# Side-chain changes in a nanobody against a Uma2 family endonuclease

The starting design is a 125-residue nanobody modelled against a Uma2 family endonuclease from an unclassified Okeania. All structures and binding effects here are computed, not measured.

Target: MNSQSIKLVIEVVSSNWSDDYALKLDAYEIMGIKEYWIVDYLGLGGRKFIGYPKQPTFTVNILENGEYKSTQFKDKQLIQSSIFPELKLTVEQIFLAE

Starting binder: DVQLVESGGGLVQPGGSLRLSCAASGRSISRDAVGWFRQAPGKEREFVVAIFGRIPLNDAVSLEGRFTISRDNAKNTVYLQINSLRPEDTAVYYCASSAGSIHIGDRRGTDYDYWGQGTLVTVSS

Here is the predicted structure of the unmutated complex.
């Protein structure tokens, strides 16, 4: 059942962060998007969503049985993705400006 | 002005390889999603592969691992290595970039803000 198309949405967080963590998460879940990544370079998300103290956060939402299972990665943690199981990058490496 | 310029296309025999380049000017694309698309004669444009910042977004199963995307930030350039070329790979190849939110793999590429003019790859029999 593998598709040629990657079923991934990436949202880069800006001043309107609540949509990314709430409205869009619900919308993409209903649409059946296999993975939804929230890339929060500045740690703008609310405390309930990205924890305390706030810090740059990479959130991977993976669709399992119609529901997203969210995992957040920070600092030197390696990103985990079901679509890209060979990914070997830390959050620091991804957020490093080049 | 932001510009993307593809290069590296040409005529090759089946089983050969090509490396396509997408050179950007006017802004850094180091944090962008950059996608490669292709359009064969008489066909709709289709998504090939993408890279988001440092993360290669390869669909190895669909493309049998023949297409590899990479980038060189010092040159503000993204590369597409195409191996084991087949006649059905004949197409104009386009690169496109987006700094914002993006639906990766959308074959229409509506989320991509900047597009190159394309480079032709012809695989002769």

Numbering is sequential along each chain, and every change is to the binder. In CDR3, Ile102 and Ile104 form backbone hydrogen bonds with target strand residues Ile10 and Leu8. In CDR2, Phe52, Ile55 and Leu57 cover a hydrophobic surface that includes target Val12, Trp37, Phe84 and Ile94. CDR1 lies near the target's C-terminus. The starting design is the first lead.

## 1. Positions 33, 101, 102 and 104

Predicted binding is greatly impaired under alanine 33 to leucine, serine 101 to asparagine, isoleucine 102 to threonine and isoleucine 104 to valine. CDR1's Ala33 has no stable contact, whereas the CDR3 residues line target Glu11, Ile10 and Leu8. The variant has no reliable placement, and the cause cannot be isolated.

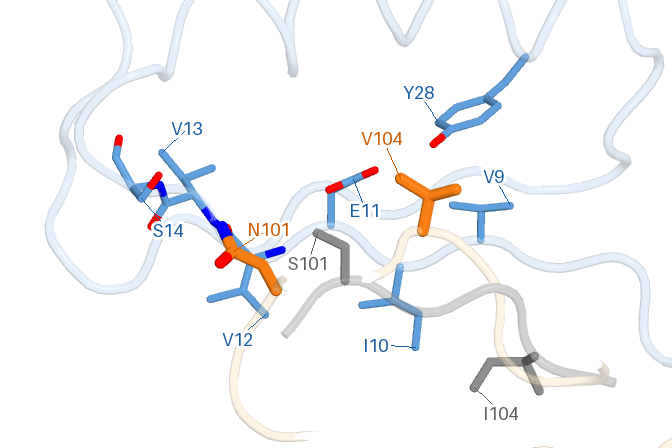
Asn101 and Val104 on the earlier pose near target Val9 to Ser14, with old side chains gray, new ones orange and target residues blue. The close-ups each come from a single predicted structure, whose polar contacts are dashed; the text goes by what most predictions agree on, which may be fewer bonds.

## 2. Positions 30, 56, 58 and 105

Changing serine 30 to histidine, proline 56 to histidine, asparagine 58 to tyrosine and glycine 105 to valine makes predicted binding weaker. His30 loses serine's contact with target Glu98, and the other new residues only graze the target. The binder shifts, and its Arg31 leaves target Tyr41 and Phe95, so the added bulk apparently earns little.

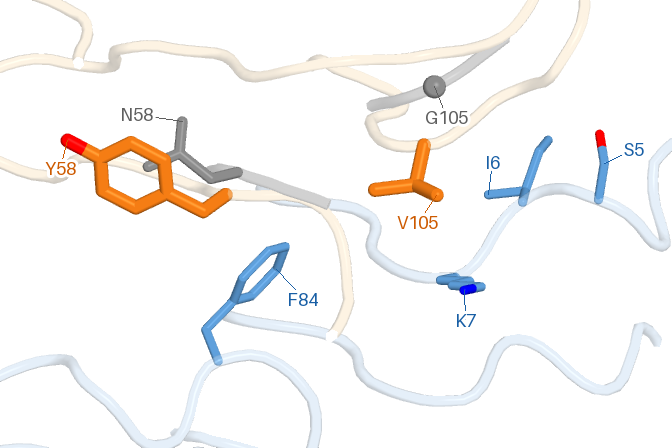
Val105 and Tyr58 with target Ser5, Ile6, Lys7 and Phe84.

## 3. Positions 31 and 52

The computed outcome of arginine 31 to tyrosine and phenylalanine 52 to leucine is a loss of binding. Tyr31 still meets target Tyr41 but lacks arginine's hydrogen bond to the Phe95 backbone. The smaller Leu52 keeps target Ile10 but no longer reaches Val12 or Val39. Either loss could matter.

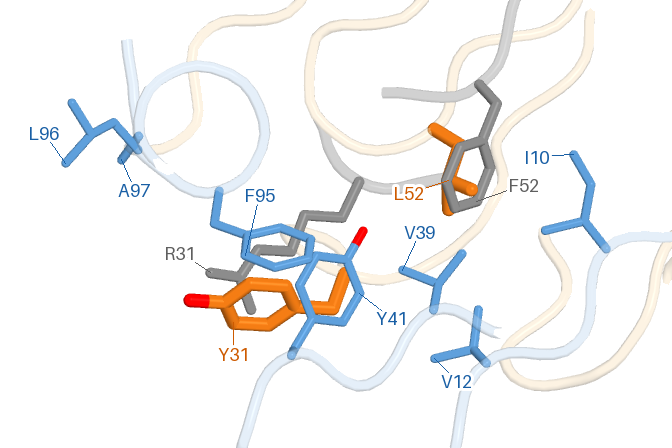
Leu52 and Tyr31 with target Ile10, Val12, Val39 and Tyr41.

## 4. Positions 52, 55, 58 and 101

With phenylalanine 52 to glutamate, isoleucine 55 to methionine, asparagine 58 to methionine and serine 101 to tryptophan, the binder is expected to bind much less tightly. No convincing complex emerges. Placing a charge where Phe52 covers target Ile10, Val12 and Val39 is plausibly costly, though the other changes may contribute.

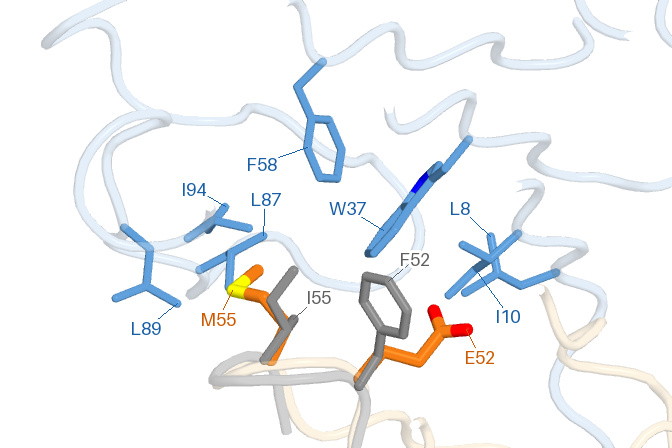
Met55 and Glu52 on the earlier pose near target Ile10, Trp37, Phe58 and Ile94.

## 5. Positions 102 and 103

The model suggests that isoleucine 102 to glutamate and histidine 103 to valine leave affinity far lower. The original residues rest against target Ile10 and Val9, and the variant's position is uncertain. A carboxylate may be unwelcome beside hydrophobic Ile10 and acidic Glu11.

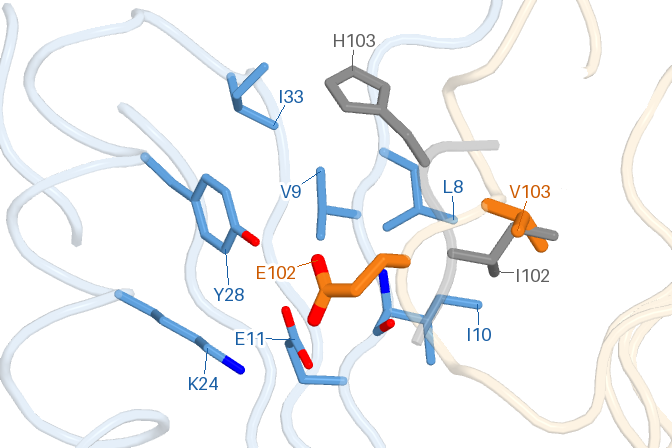
Glu102 and Val103 on the earlier pose near target Val9, Ile10 and Glu11.

## 6. Positions 31 and 101

The complex bearing arginine 31 to asparagine and serine 101 to proline is predicted to be much looser than the current lead's. No dependable arrangement is found. Asparagine may be too short to reach target Tyr41 and Phe95, and proline may distort CDR3 beside target Glu11.

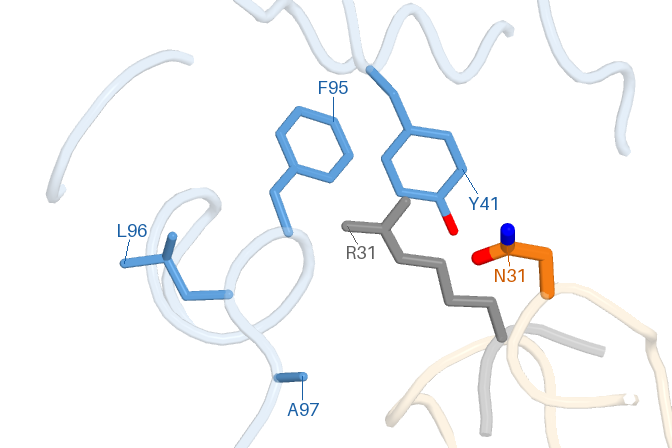
Asn31 with target Tyr41, Phe95, Leu96 and Ala97.

## 7. Positions 103 and 104

Modelled binding is severely impaired under histidine 103 to proline and isoleucine 104 to valine. The lead's residues lie along target Val9 and Leu8, but the variant does not dock reliably. Proline generally disrupts strand pairing, although Val104, shared with variant 1, may also be responsible.

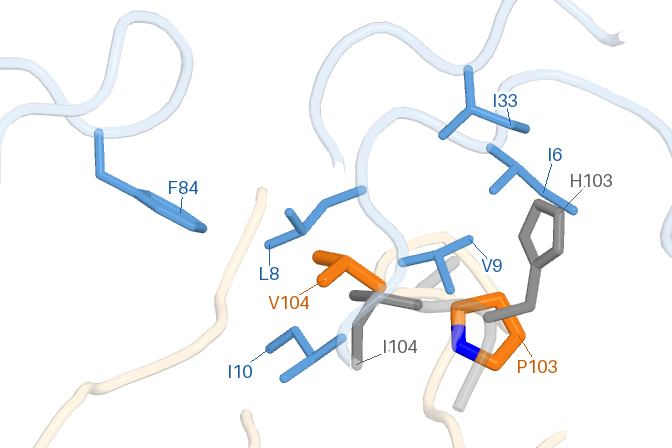
Val104 and Pro103 with target Ile6, Leu8, Val9 and Ile10.

## 8. Positions 54 and 57

Changing arginine 54 to alanine and leucine 57 to proline makes predicted binding much weaker. In the lead, Arg54 hydrogen-bonds to the target's Gln93 backbone, and Leu57 covers Trp37 and Phe84. Both side chains are gone, proline constrains CDR2, and no credible placement remains.

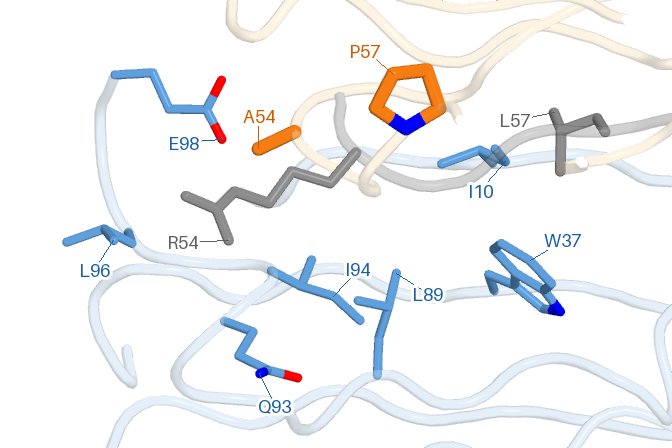
Ala54 and Pro57 on the earlier pose near target Trp37, Gln93 and Ile94.

## 9. Positions 54 and 107

The computed outcome of arginine 54 to isoleucine and arginine 107 to proline is a large gain in binding. Ile54 trades the hydrogen bond to target Gln93 for packing against Leu89, Gln93, Ile94 and Ala97. Position 107 has no stable contact either way, so better hydrophobic coverage is the likelier explanation, though it is not isolated. This variant becomes the current lead.

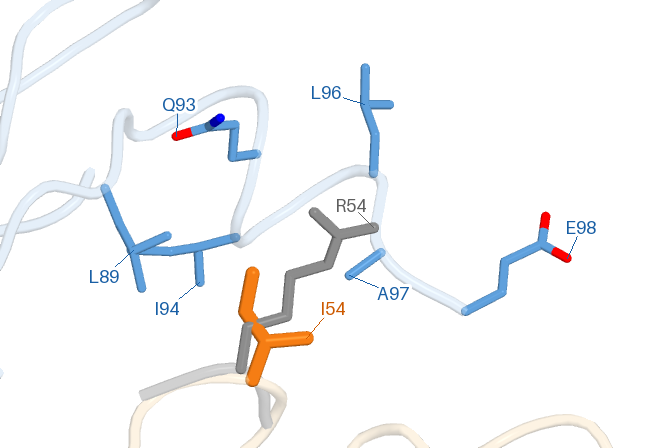
Ile54 with target Leu89, Gln93, Ile94 and Ala97.

## 10. Positions 102 and 105

With isoleucine 102 to threonine and glycine 105 to leucine, the binder is expected to bind more tightly. CDR3 slides along the target strand by a residue. Thr102 leaves target Ile10 and hydrogen-bonds to Glu11, while binder Ser101 pairs with the Val12 backbone. Leu105 takes over Ile104's backbone bond to target Leu8 and adds nonpolar contact that glycine cannot offer. Thr102 also occurs in variant 1, so its value may depend on context. Both changes are kept.

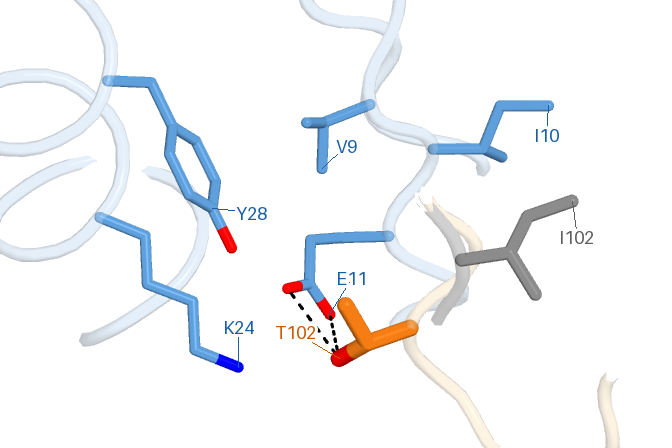
Thr102 with target Val9, Ile10, Glu11 and Lys24.

## 11. Positions 31 and 52

The model suggests that arginine 31 to leucine and phenylalanine 52 to methionine lower affinity. Arg31 by now forms a salt bridge with target Glu98, which neutral leucine only brushes. Met52, like leucine earlier, retains only target Ile10, suggesting that the ring is needed to span Val12 and Val39.

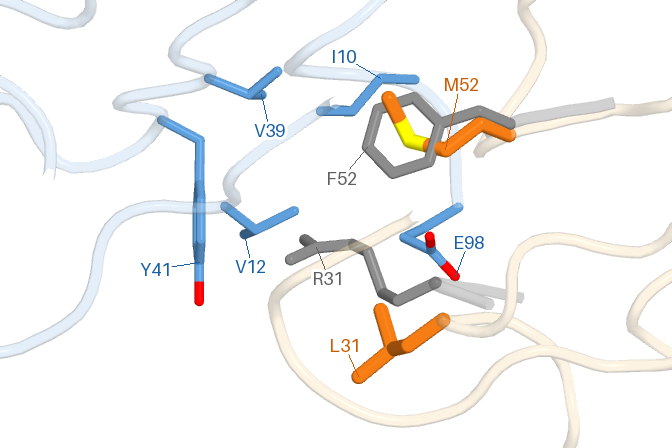
Met52 and Leu31 with target Ile10, Val12, Val39 and Glu98.

## 12. Positions 58, 101, 112 and 113

The complex bearing asparagine 58 to arginine, serine 101 to asparagine, tyrosine 112 to phenylalanine and aspartate 113 to alanine is predicted to be tighter than the current lead's. Arg58 replaces a glancing contact with target Phe84 with a salt bridge to Glu86, a plausible but unisolated source of the gain. Asn101 preserves the pairing with target Val12, and binder Pro107 now meets Ser5. Positions 112 and 113 remain without stable contacts. All four changes carry forward.

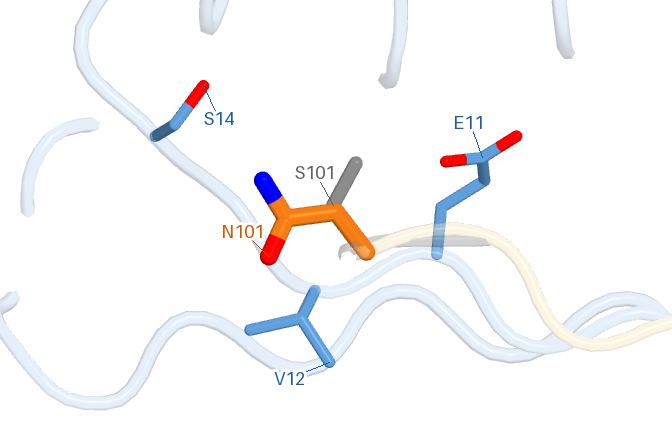
Asn101 with target Glu11, Val12 and Ser14.

## 13. Positions 55 and 102

Predicted binding is strongly impaired under isoleucine 55 to valine and threonine 102 to aspartate. The shorter Val55 loses target Phe58. Asp102 gains a salt bridge with target Lys24 but replaces the hydrogen bond to Glu11 with a close approach of like charges. Repulsion and poorer packing probably outweigh the new bridge.

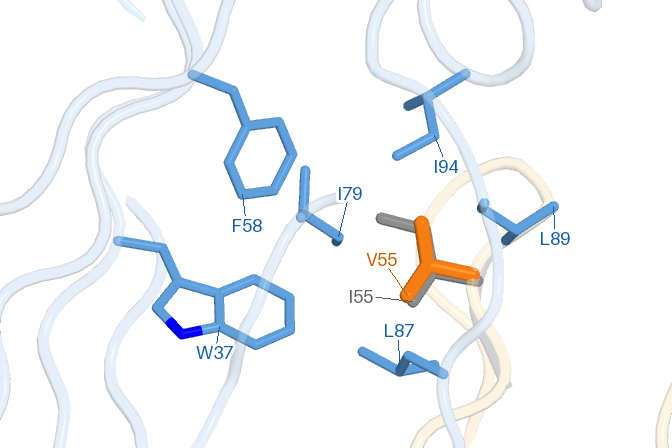
Val55 with target Trp37, Phe58, Leu87, Leu89 and Ile94.

## 14. Positions 57 and 106

Changing leucine 57 to methionine and aspartate 106 to tyrosine makes modelled binding much weaker. Met57 keeps target Phe84 but exchanges Leu8 and Trp37 for Ile10, and Tyr106 meets Lys7 instead of Ile6. The binder's Arg58 salt bridge and Ile104 and Pro107 contacts also disappear, suggesting disturbance across both loops.

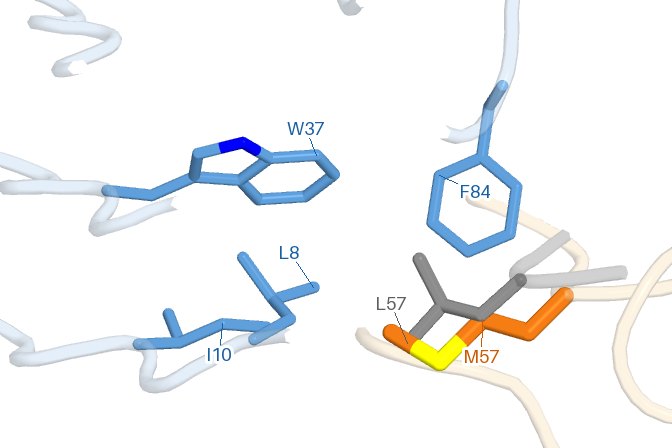
Met57 with target Leu8, Ile10, Trp37 and Phe84.

## 15. Positions 53 and 55

The computed outcome of glycine 53 to proline and isoleucine 55 to methionine is a large loss of binding. Position 53 is marginal to the interface either way, but Met55 gives up target Trp37, Leu87 and Leu89. The binder moves, separating its Phe52 from Val12 and Val39 and its Arg31 from Glu98. A stiffer loop or a poorer side-chain fit could explain this.

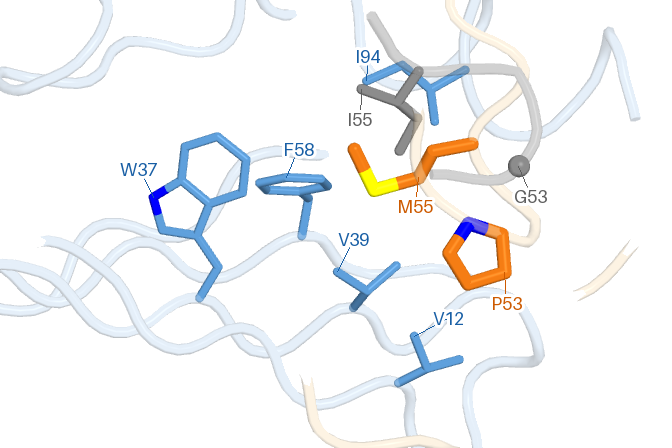
Met55 and Pro53 near target Val12, Trp37, Phe58 and Ile94, with the old binder laid onto the new pose.

## 16. Positions 57 and 108

With leucine 57 to arginine and arginine 108 to serine, the binder is expected to bind far less tightly. Its placement becomes unreliable. Arg108 has no stable contact to lose, so the likelier cause is a charge where Leu57 covers target Leu8, Trp37 and Phe84.

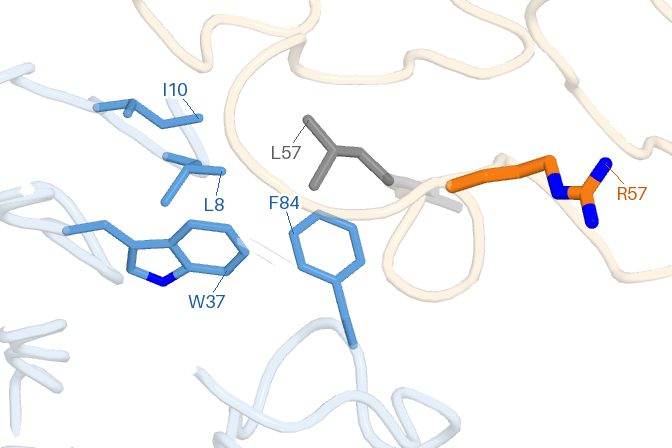
Arg57 on the earlier pose near target Leu8, Ile10, Trp37 and Phe84.

## What the predictions favor

Variant 12 is the best design overall, with a confidently modelled interface and far better predicted binding than the start. It carries Ile54, Arg58, Asn101, Thr102, Leu105, Pro107, Phe112 and Ala113.

Final binder: DVQLVESGGGLVQPGGSLRLSCAASGRSISRDAVGWFRQAPGKEREFVVAIFGIIPLRDAVSLEGRFTISRDNAKNTVYLQINSLRPEDTAVYYCASSAGNTHILDPRGTDFAYWGQGTLVTVSS

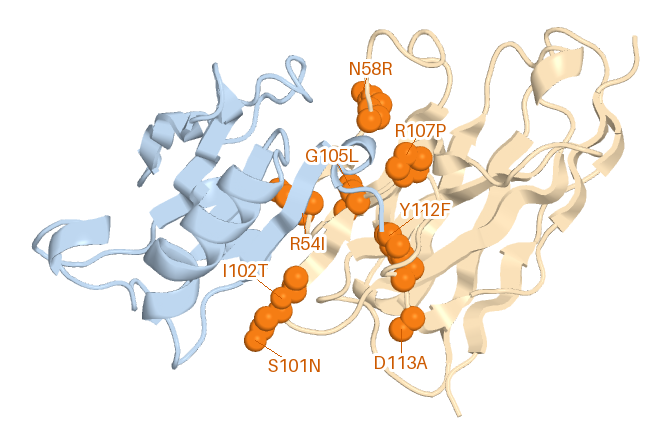
The final complex, with the target pale blue, the binder pale orange and side chains that differ from the start as orange spheres.

The predictions favor a closely fitted hydrophobic CDR2. An aromatic ring at binder position 52 spans target Ile10, Val12 and Val39. Branched aliphatic side chains suit the rest: Ile54 against target Leu89, Ile94 and Ala97, Ile55 against Trp37, Phe58 and Leu87, and Leu57 against Leu8, Trp37 and Phe84.

They also favor a CDR3 that pairs along the target strand, with backbone bonds from Asn101 to target Val12, His103 to Ile10, and Leu105 to Lys7 and Leu8. A small, neutral hydrogen-bonding residue at 102 suits target Glu11, and Ile104 covers Ile6 and Val9. At the edges, binder arginines 31 and 58 complement target Glu98 and Glu86.

Because changes come in groups, individual effects remain inferences. The predictions argue against charge at 52 or 57, acids at 102, smaller or more flexible side chains at 52, 55 and 57, loss of Arg31, and proline at 53, 57, 101 or 103.